# Designing a minibinder for a gamma carbonic anhydrase family protein

The target is a gamma carbonic anhydrase family protein from Rhodobacterales.

Target sequence: MPLLSLNDNSPYVAEPSSCWFAPNCNIIGNVSISSGVSVWFGAVVRGDNEEIQIKANSNIQENSILHTDEGFPLVIDAGCTIGHASILHGCKIGGNSLIGMGSTILNGAQIGKNCIIGAGSLIVQDQVIPEGSLVFGRPGKMIRQLSKQEVNSNKRAAMIYSKKIKIYRSSLHHFAG

Starting binder: SENFLTEEYYERFRALLKAEARYFEQEYDLFIEEARQEGDEEELAMLEEDKAIMEQLYPLYLADLDEAYANQ

All the structures and outcomes here are computed, and none has been measured in an experiment.

1. What happens if tyrosine 61, in the binder's second helix, changes to glutamate? Prediction: the mutant ranks worse than the starting design, our first template. Tyr61 rests against target Glu150, whereas Glu61 only grazes target Ile116 and Leu134. Replacing a ring with an acid near another acid is probably unfavorable, so the template stays.

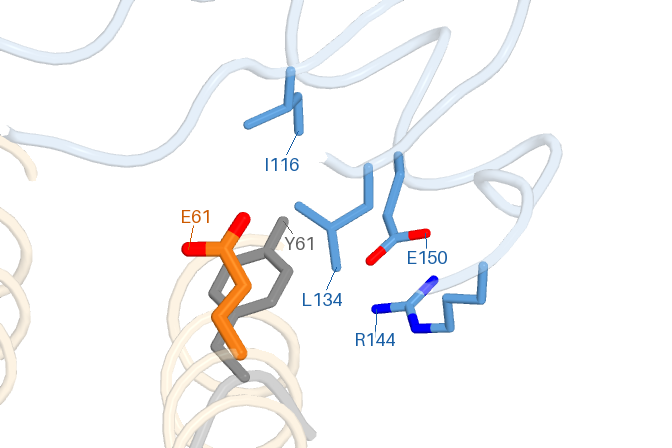
Tyrosine 61 to glutamate near target Ile116, Leu134, Arg144 and Glu150, with the old side chain gray, the new one orange and target residues blue. These views use one predicted model apiece and draw its polar contacts as dashes; a bond that most other predictions lack is treated as absent in the text.

2. What about glutamate 27 to aspartate in the first helix, together with alanine 68 to leucine in the second? Prediction: the modelled interaction gets weaker, and neither is kept. Asp27 forms a new salt bridge with target Lys164, and Leu68 settles against target Ile143. However, binder Phe4 loses its contacts with target Phe136 and Ile143, which may outweigh the gains. The two mutations cannot be judged separately here.

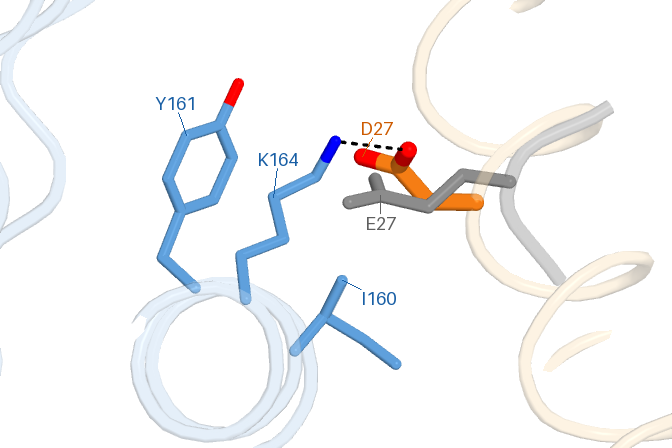
Glutamate 27 to aspartate near target Ile160, Tyr161 and Lys164, with the old binder laid onto the new pose.

3. How does the binder respond to alanine 68 to tryptophan? Prediction: it ranks far worse, and the mutation is dropped. Ala68 only brushes target Ile143, and with Trp68 the complex has no reliable modelled arrangement. There may be too little room for so large a ring.

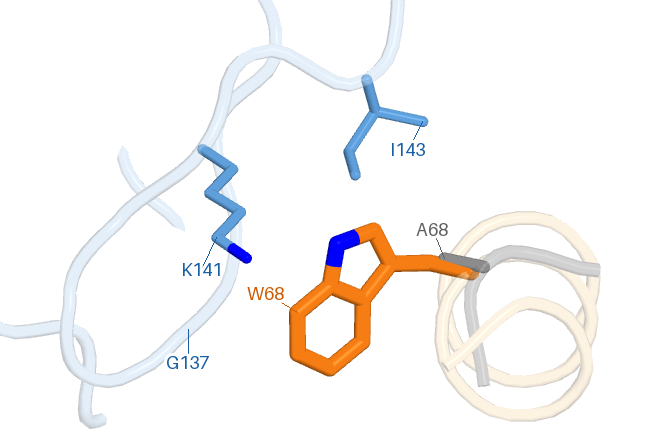
Alanine 68 to tryptophan near target Gly137, Lys141 and Ile143.

4. What does aspartate 50 to valine do in the second helix? Prediction: this mutant is expected to bind much worse, so the template stands. Asp50 lies against target Arg156 and forms a salt bridge with it. The valine mutant cannot be placed with confidence, perhaps because a short, uncharged side chain gives up that pairing and reaches nothing in return.

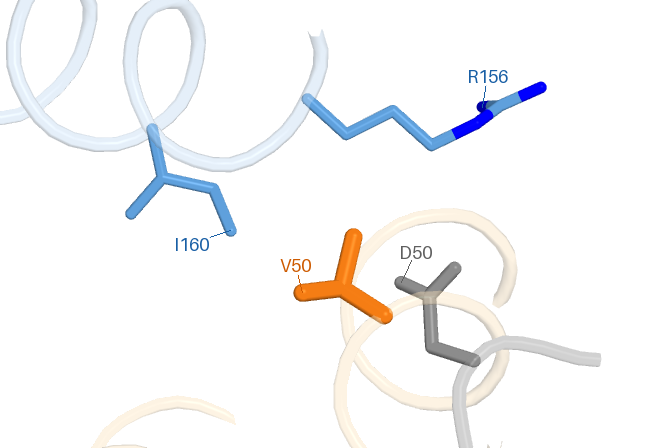
Aspartate 50 to valine near target Arg156 and Ile160.

5. What is the effect of tyrosine 23 to histidine in the first helix? Prediction: the mutant ranks better and becomes the template. Neither side chain makes lasting contact with the target, so the contacts do not explain the gain.

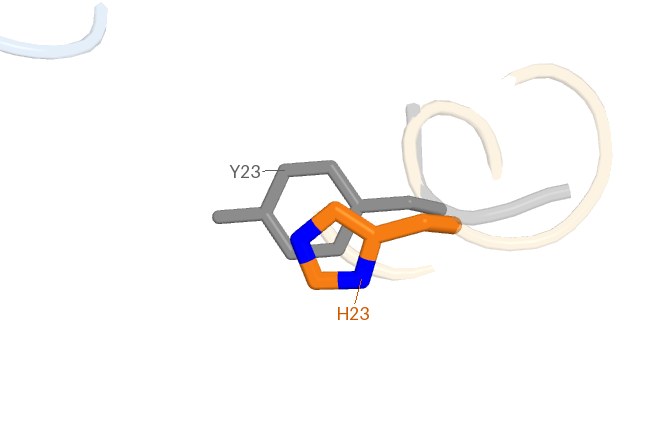
Tyrosine 23 to histidine, with the old binder laid onto the new pose and no target residue close enough to draw.

6. How does phenylalanine 13 to methionine, also in the first helix, fare? Prediction: the modelled interaction weakens, and Phe13 stays. Both side chains cover target Gly118 and Ala119, but only phenylalanine also meets target Phe136. Binder Asp64 loses its contact with that residue too. A flat ring seems to suit this patch better than a flexible chain.

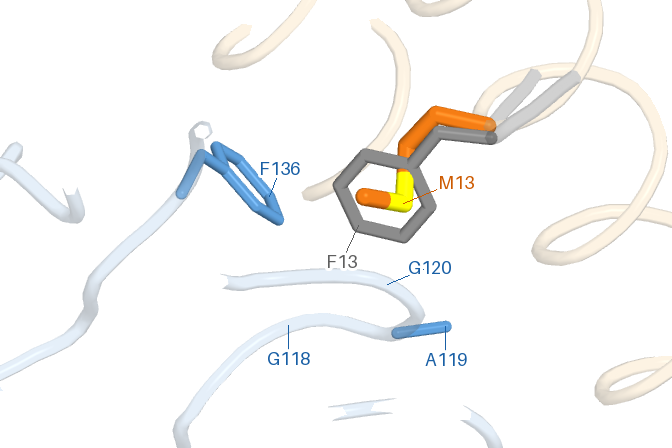
Phenylalanine 13 to methionine near target Gly118, Ala119, Gly120 and Phe136.

7. What comes of aspartate 50 to tyrosine with isoleucine 53 to leucine, both in the second helix? Prediction: the pair is predicted to boost binding, and both enter the template. In this comparison Asp50 touches only target Arg156, while Tyr50 spans Ser153, Arg156 and Ile160. Leu53 keeps isoleucine's contact with target Gln149 and adds Ser153. Wider coverage of this target helix plausibly helps, even though binder Phe31 loses its contacts.

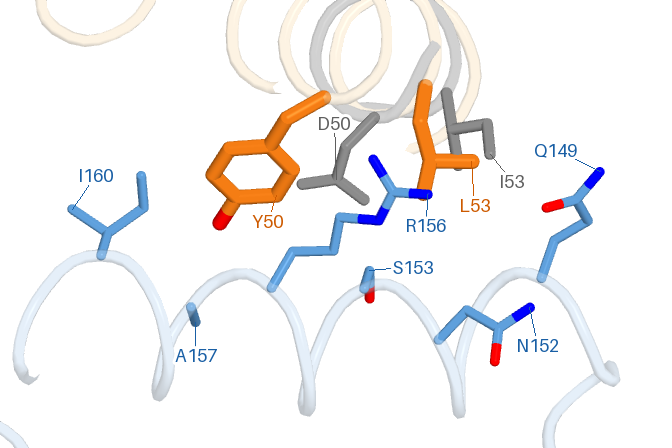
Aspartate 50 to tyrosine and isoleucine 53 to leucine near target Gln149, Ser153, Arg156 and Ile160.

8. What if tyrosine 28, in the first helix, changes to valine? Prediction: the modelled interaction gets stronger, and Val28 is carried forward. Tyr28 only skims target Ile160, and Val28 has no consistent target contact. Nearby, though, binder Phe31 regains its place against target Ile160, Lys163 and Ile167. Removing bulk may let this neighbor settle.

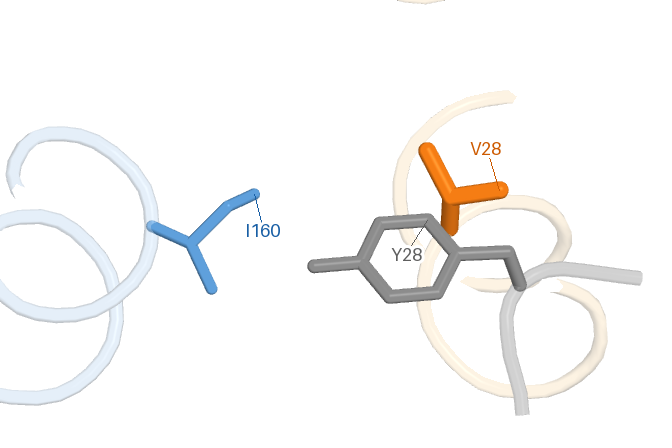
Tyrosine 28 to valine near target Ile160.

9. Does phenylalanine 24 to arginine, in the same helix, make a difference? Prediction: the mutant ranks far worse and is set aside. Phe24 has no stable contact with the target, and Arg24 just grazes target Leu98 and Ala157. The contacts say little about why, but a charge may sit poorly by these nonpolar residues, or Phe24 may support the binder's own fold.

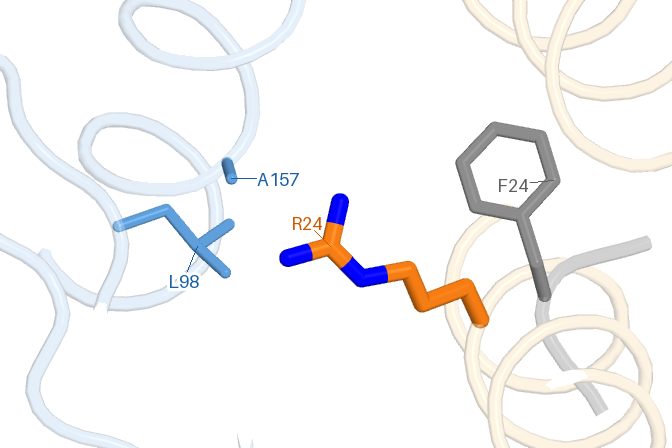
Phenylalanine 24 to arginine near target Leu98 and Ala157.

10. What does alanine 68 to leucine do on its own? Prediction: it is predicted to diminish binding sharply, so Ala68 remains. Leu68 makes fuller contact with target Ile143, but binder Phe4 and Asp64 both lose target Phe136, and Asp64 also stops packing against target Arg144. Together with the tryptophan mutant, this suggests that bulk here disturbs the surrounding interface.

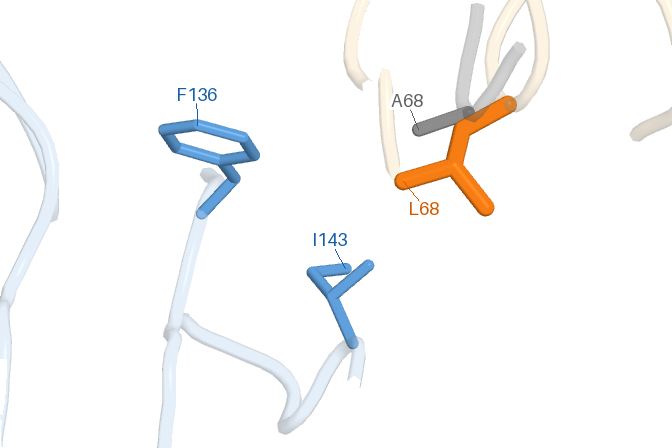
Alanine 68 to leucine near target Phe136 and Ile143.

11. How about asparagine 3 to tyrosine in the binder's opening loop? Prediction: the mutant ranks worse and is not kept. Asn3 lightly touches target Arg138, and Tyr3 merely brushes Arg138 and Pro139. Next door, binder Phe4 gains target Gly137 but loses Ile143, so the new ring may unsettle a useful neighbor while adding little.

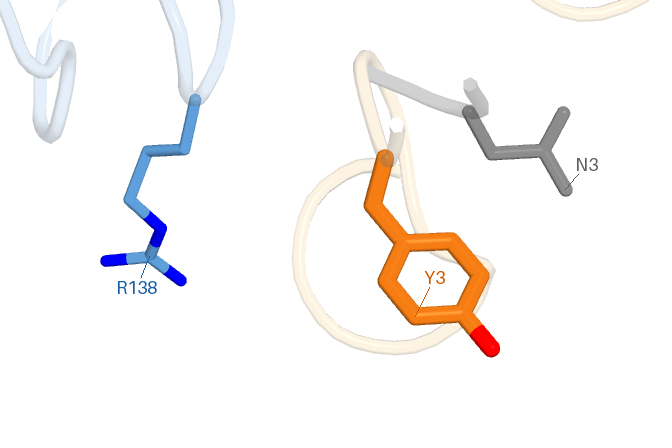
Asparagine 3 to tyrosine near target Arg138.

12. What follows from tyrosine 50 to aspartate, restoring the starting residue? Prediction: the modelled interaction gets much weaker, so Tyr50 stays. Asp50 forms a salt bridge with target Arg156, but gives up tyrosine's packing on target Ser153 and Ile160 and its hydrogen bond to the Ala157 backbone. This mutant isolates position 50 and suggests that tyrosine's reach is worth more than the charge pair.

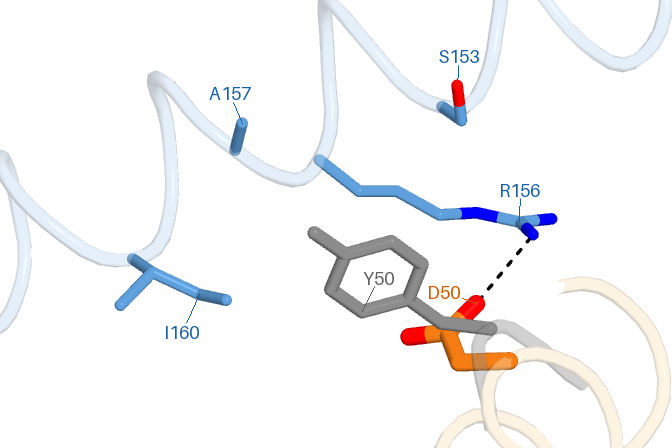
Tyrosine 50 to aspartate near target Ser153, Arg156, Ala157 and Ile160.

13. Where does tyrosine 9 to aspartate, in the first helix, leave the binder? Prediction: it is predicted to bind worse, and the template is unchanged. Tyr9 lies across target Ala119, Gly120, Gly137 and Arg138, hydrogen bonding to the backbone of Ala119 and Gly137. Asp9 scarcely reaches Arg138, and binder Phe13 shifts off target Gly118 and Phe136. These glycine-rich target loops seem to favor a broad ring that can lie close to their backbone.

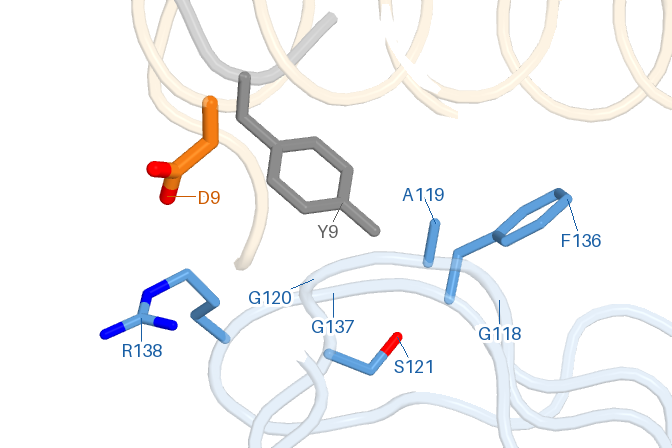
Tyrosine 9 to aspartate near target Ala119, Gly120, Gly137 and Arg138.

14. What happens when tyrosine 9 to aspartate is combined with phenylalanine 24 to arginine? Prediction: the mutant ranks far worse, and both are discarded. Asp9 now forms a salt bridge with target Arg138, but tyrosine's backbone hydrogen bonds are gone, and binder Arg12 sits close to the like charge of Arg138. Arg24 again only skims target Leu98 and Ala157. Each mutation also ranks worse alone.

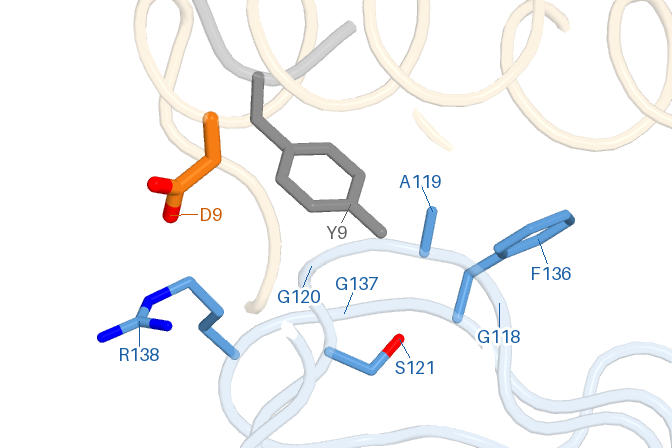
Tyrosine 9 to aspartate near target Ala119, Gly120, Gly137 and Arg138.

15. And tyrosine 50 to aspartate alongside leucine 60 to lysine, in the second helix? Prediction: the pair is predicted to diminish binding and is not adopted. Asp50 again contacts only target Arg156. Leu60 barely reaches target Arg144 and Glu150, whereas Lys60 forms a salt bridge with Glu150 but approaches the positive Arg144. Binder Tyr61 loses its hydrogen bond to Glu150. The drop is milder than with Asp50 alone, so lysine may partly compensate.

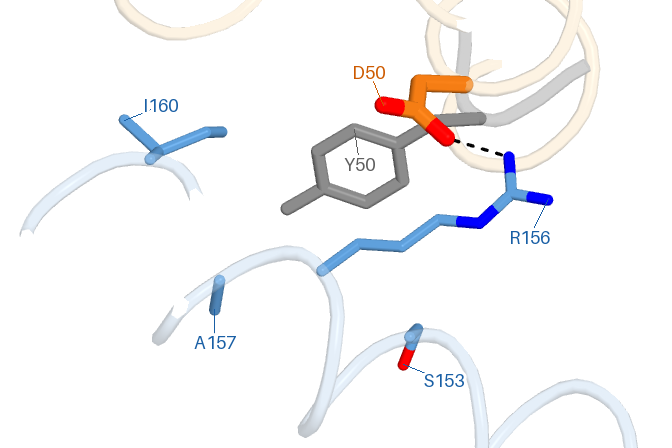
Tyrosine 50 to aspartate near target Ser153, Arg156, Ala157 and Ile160.

16. How do leucine 16 to lysine and phenylalanine 31 to methionine fare together in the first helix? Prediction: the mutant ranks worse, so neither is retained. Lys16 lies against target Met101, as leucine does. Met31 keeps target Ile160 but loses Lys163 and Ile167. That smaller footprint is a plausible cause, although the new charge at position 16 could also contribute.

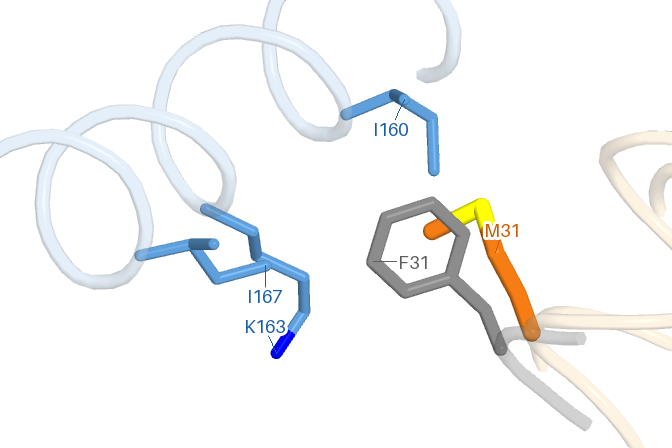
Phenylalanine 31 to methionine near target Ile160, Lys163 and Ile167.

17. What does leucine 53 to tryptophan bring to the second helix? Prediction: the mutant ranks about the same, and the template keeps Leu53. Trp53 preserves the contacts with target Gln149 and Ser153 and extends to Asn152 and Arg156. There appears to be room for the ring, but touching more of this polar surface brings no clear predicted benefit.

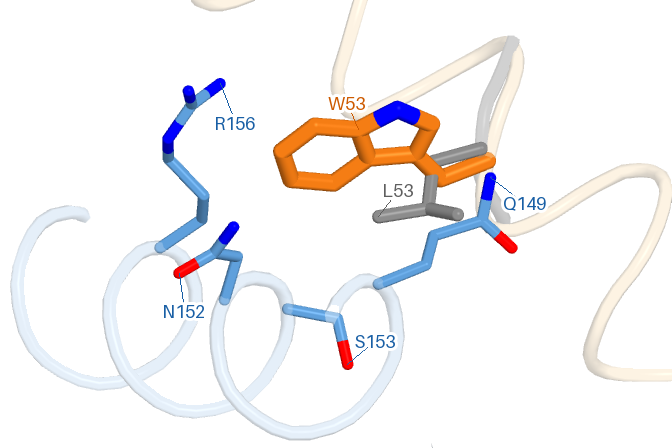
Leucine 53 to tryptophan near target Gln149, Asn152, Ser153 and Arg156.

18. What if tyrosine 9 and tyrosine 61, one in each helix, both change to phenylalanine? Prediction: the modelled interaction is essentially unchanged, and both tyrosines stay. Phe9 loses the backbone hydrogen bonds but still covers target Gly120, Gly137 and Arg138. Phe61 loses the hydrogen bond to target Glu150, yet rests against it and Ile116. Since an acid ranks worse at either position, the rings probably matter more than their hydroxyls.

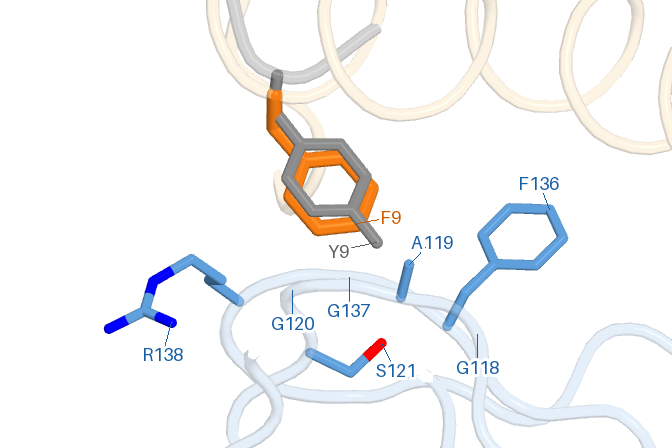
Tyrosine 9 to phenylalanine near target Ala119, Gly120, Gly137 and Arg138.

The best design overall is the template from mutant 8, which ranks far better than the start and has a confidently predicted interface. It carries tyrosine 23 to histidine, tyrosine 28 to valine, aspartate 50 to tyrosine and isoleucine 53 to leucine.

Final binder: SENFLTEEYYERFRALLKAEARHFEQEVDLFIEEARQEGDEEELAMLEEYKALMEQLYPLYLADLDEAYANQ

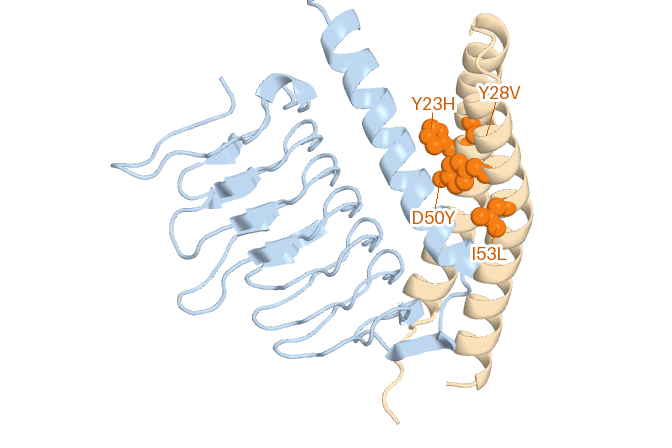
The whole final complex, with the target pale blue, the binder pale orange and side chains that differ from the start as orange spheres.

For this target, the predictions favor aromatic side chains on two main patches. On the first, binder Tyr9 and Phe13 cover the target's glycine-rich loops, while Phe4, Phe13, Asp64 and Leu65 gather around target Phe136, with Asp64 also pairing with target Arg144. On the second, binder Tyr50 spans the target helix from Ser153 to Ile160, and Phe31 continues along it to Ile167. Binder position 61 favors a ring beside target Glu150, and position 53 accepts leucine or tryptophan. Away from direct contact, the models prefer His23 and Val28 to the original tyrosines.

The predictions argue against acids in place of the rings at binder positions 9, 50 and 61, even where a salt bridge forms. They also disfavor methionine at 13, valine at 50, arginine at 24, tyrosine at 3, and bulky side chains at 68, where alanine ranks best of those tried.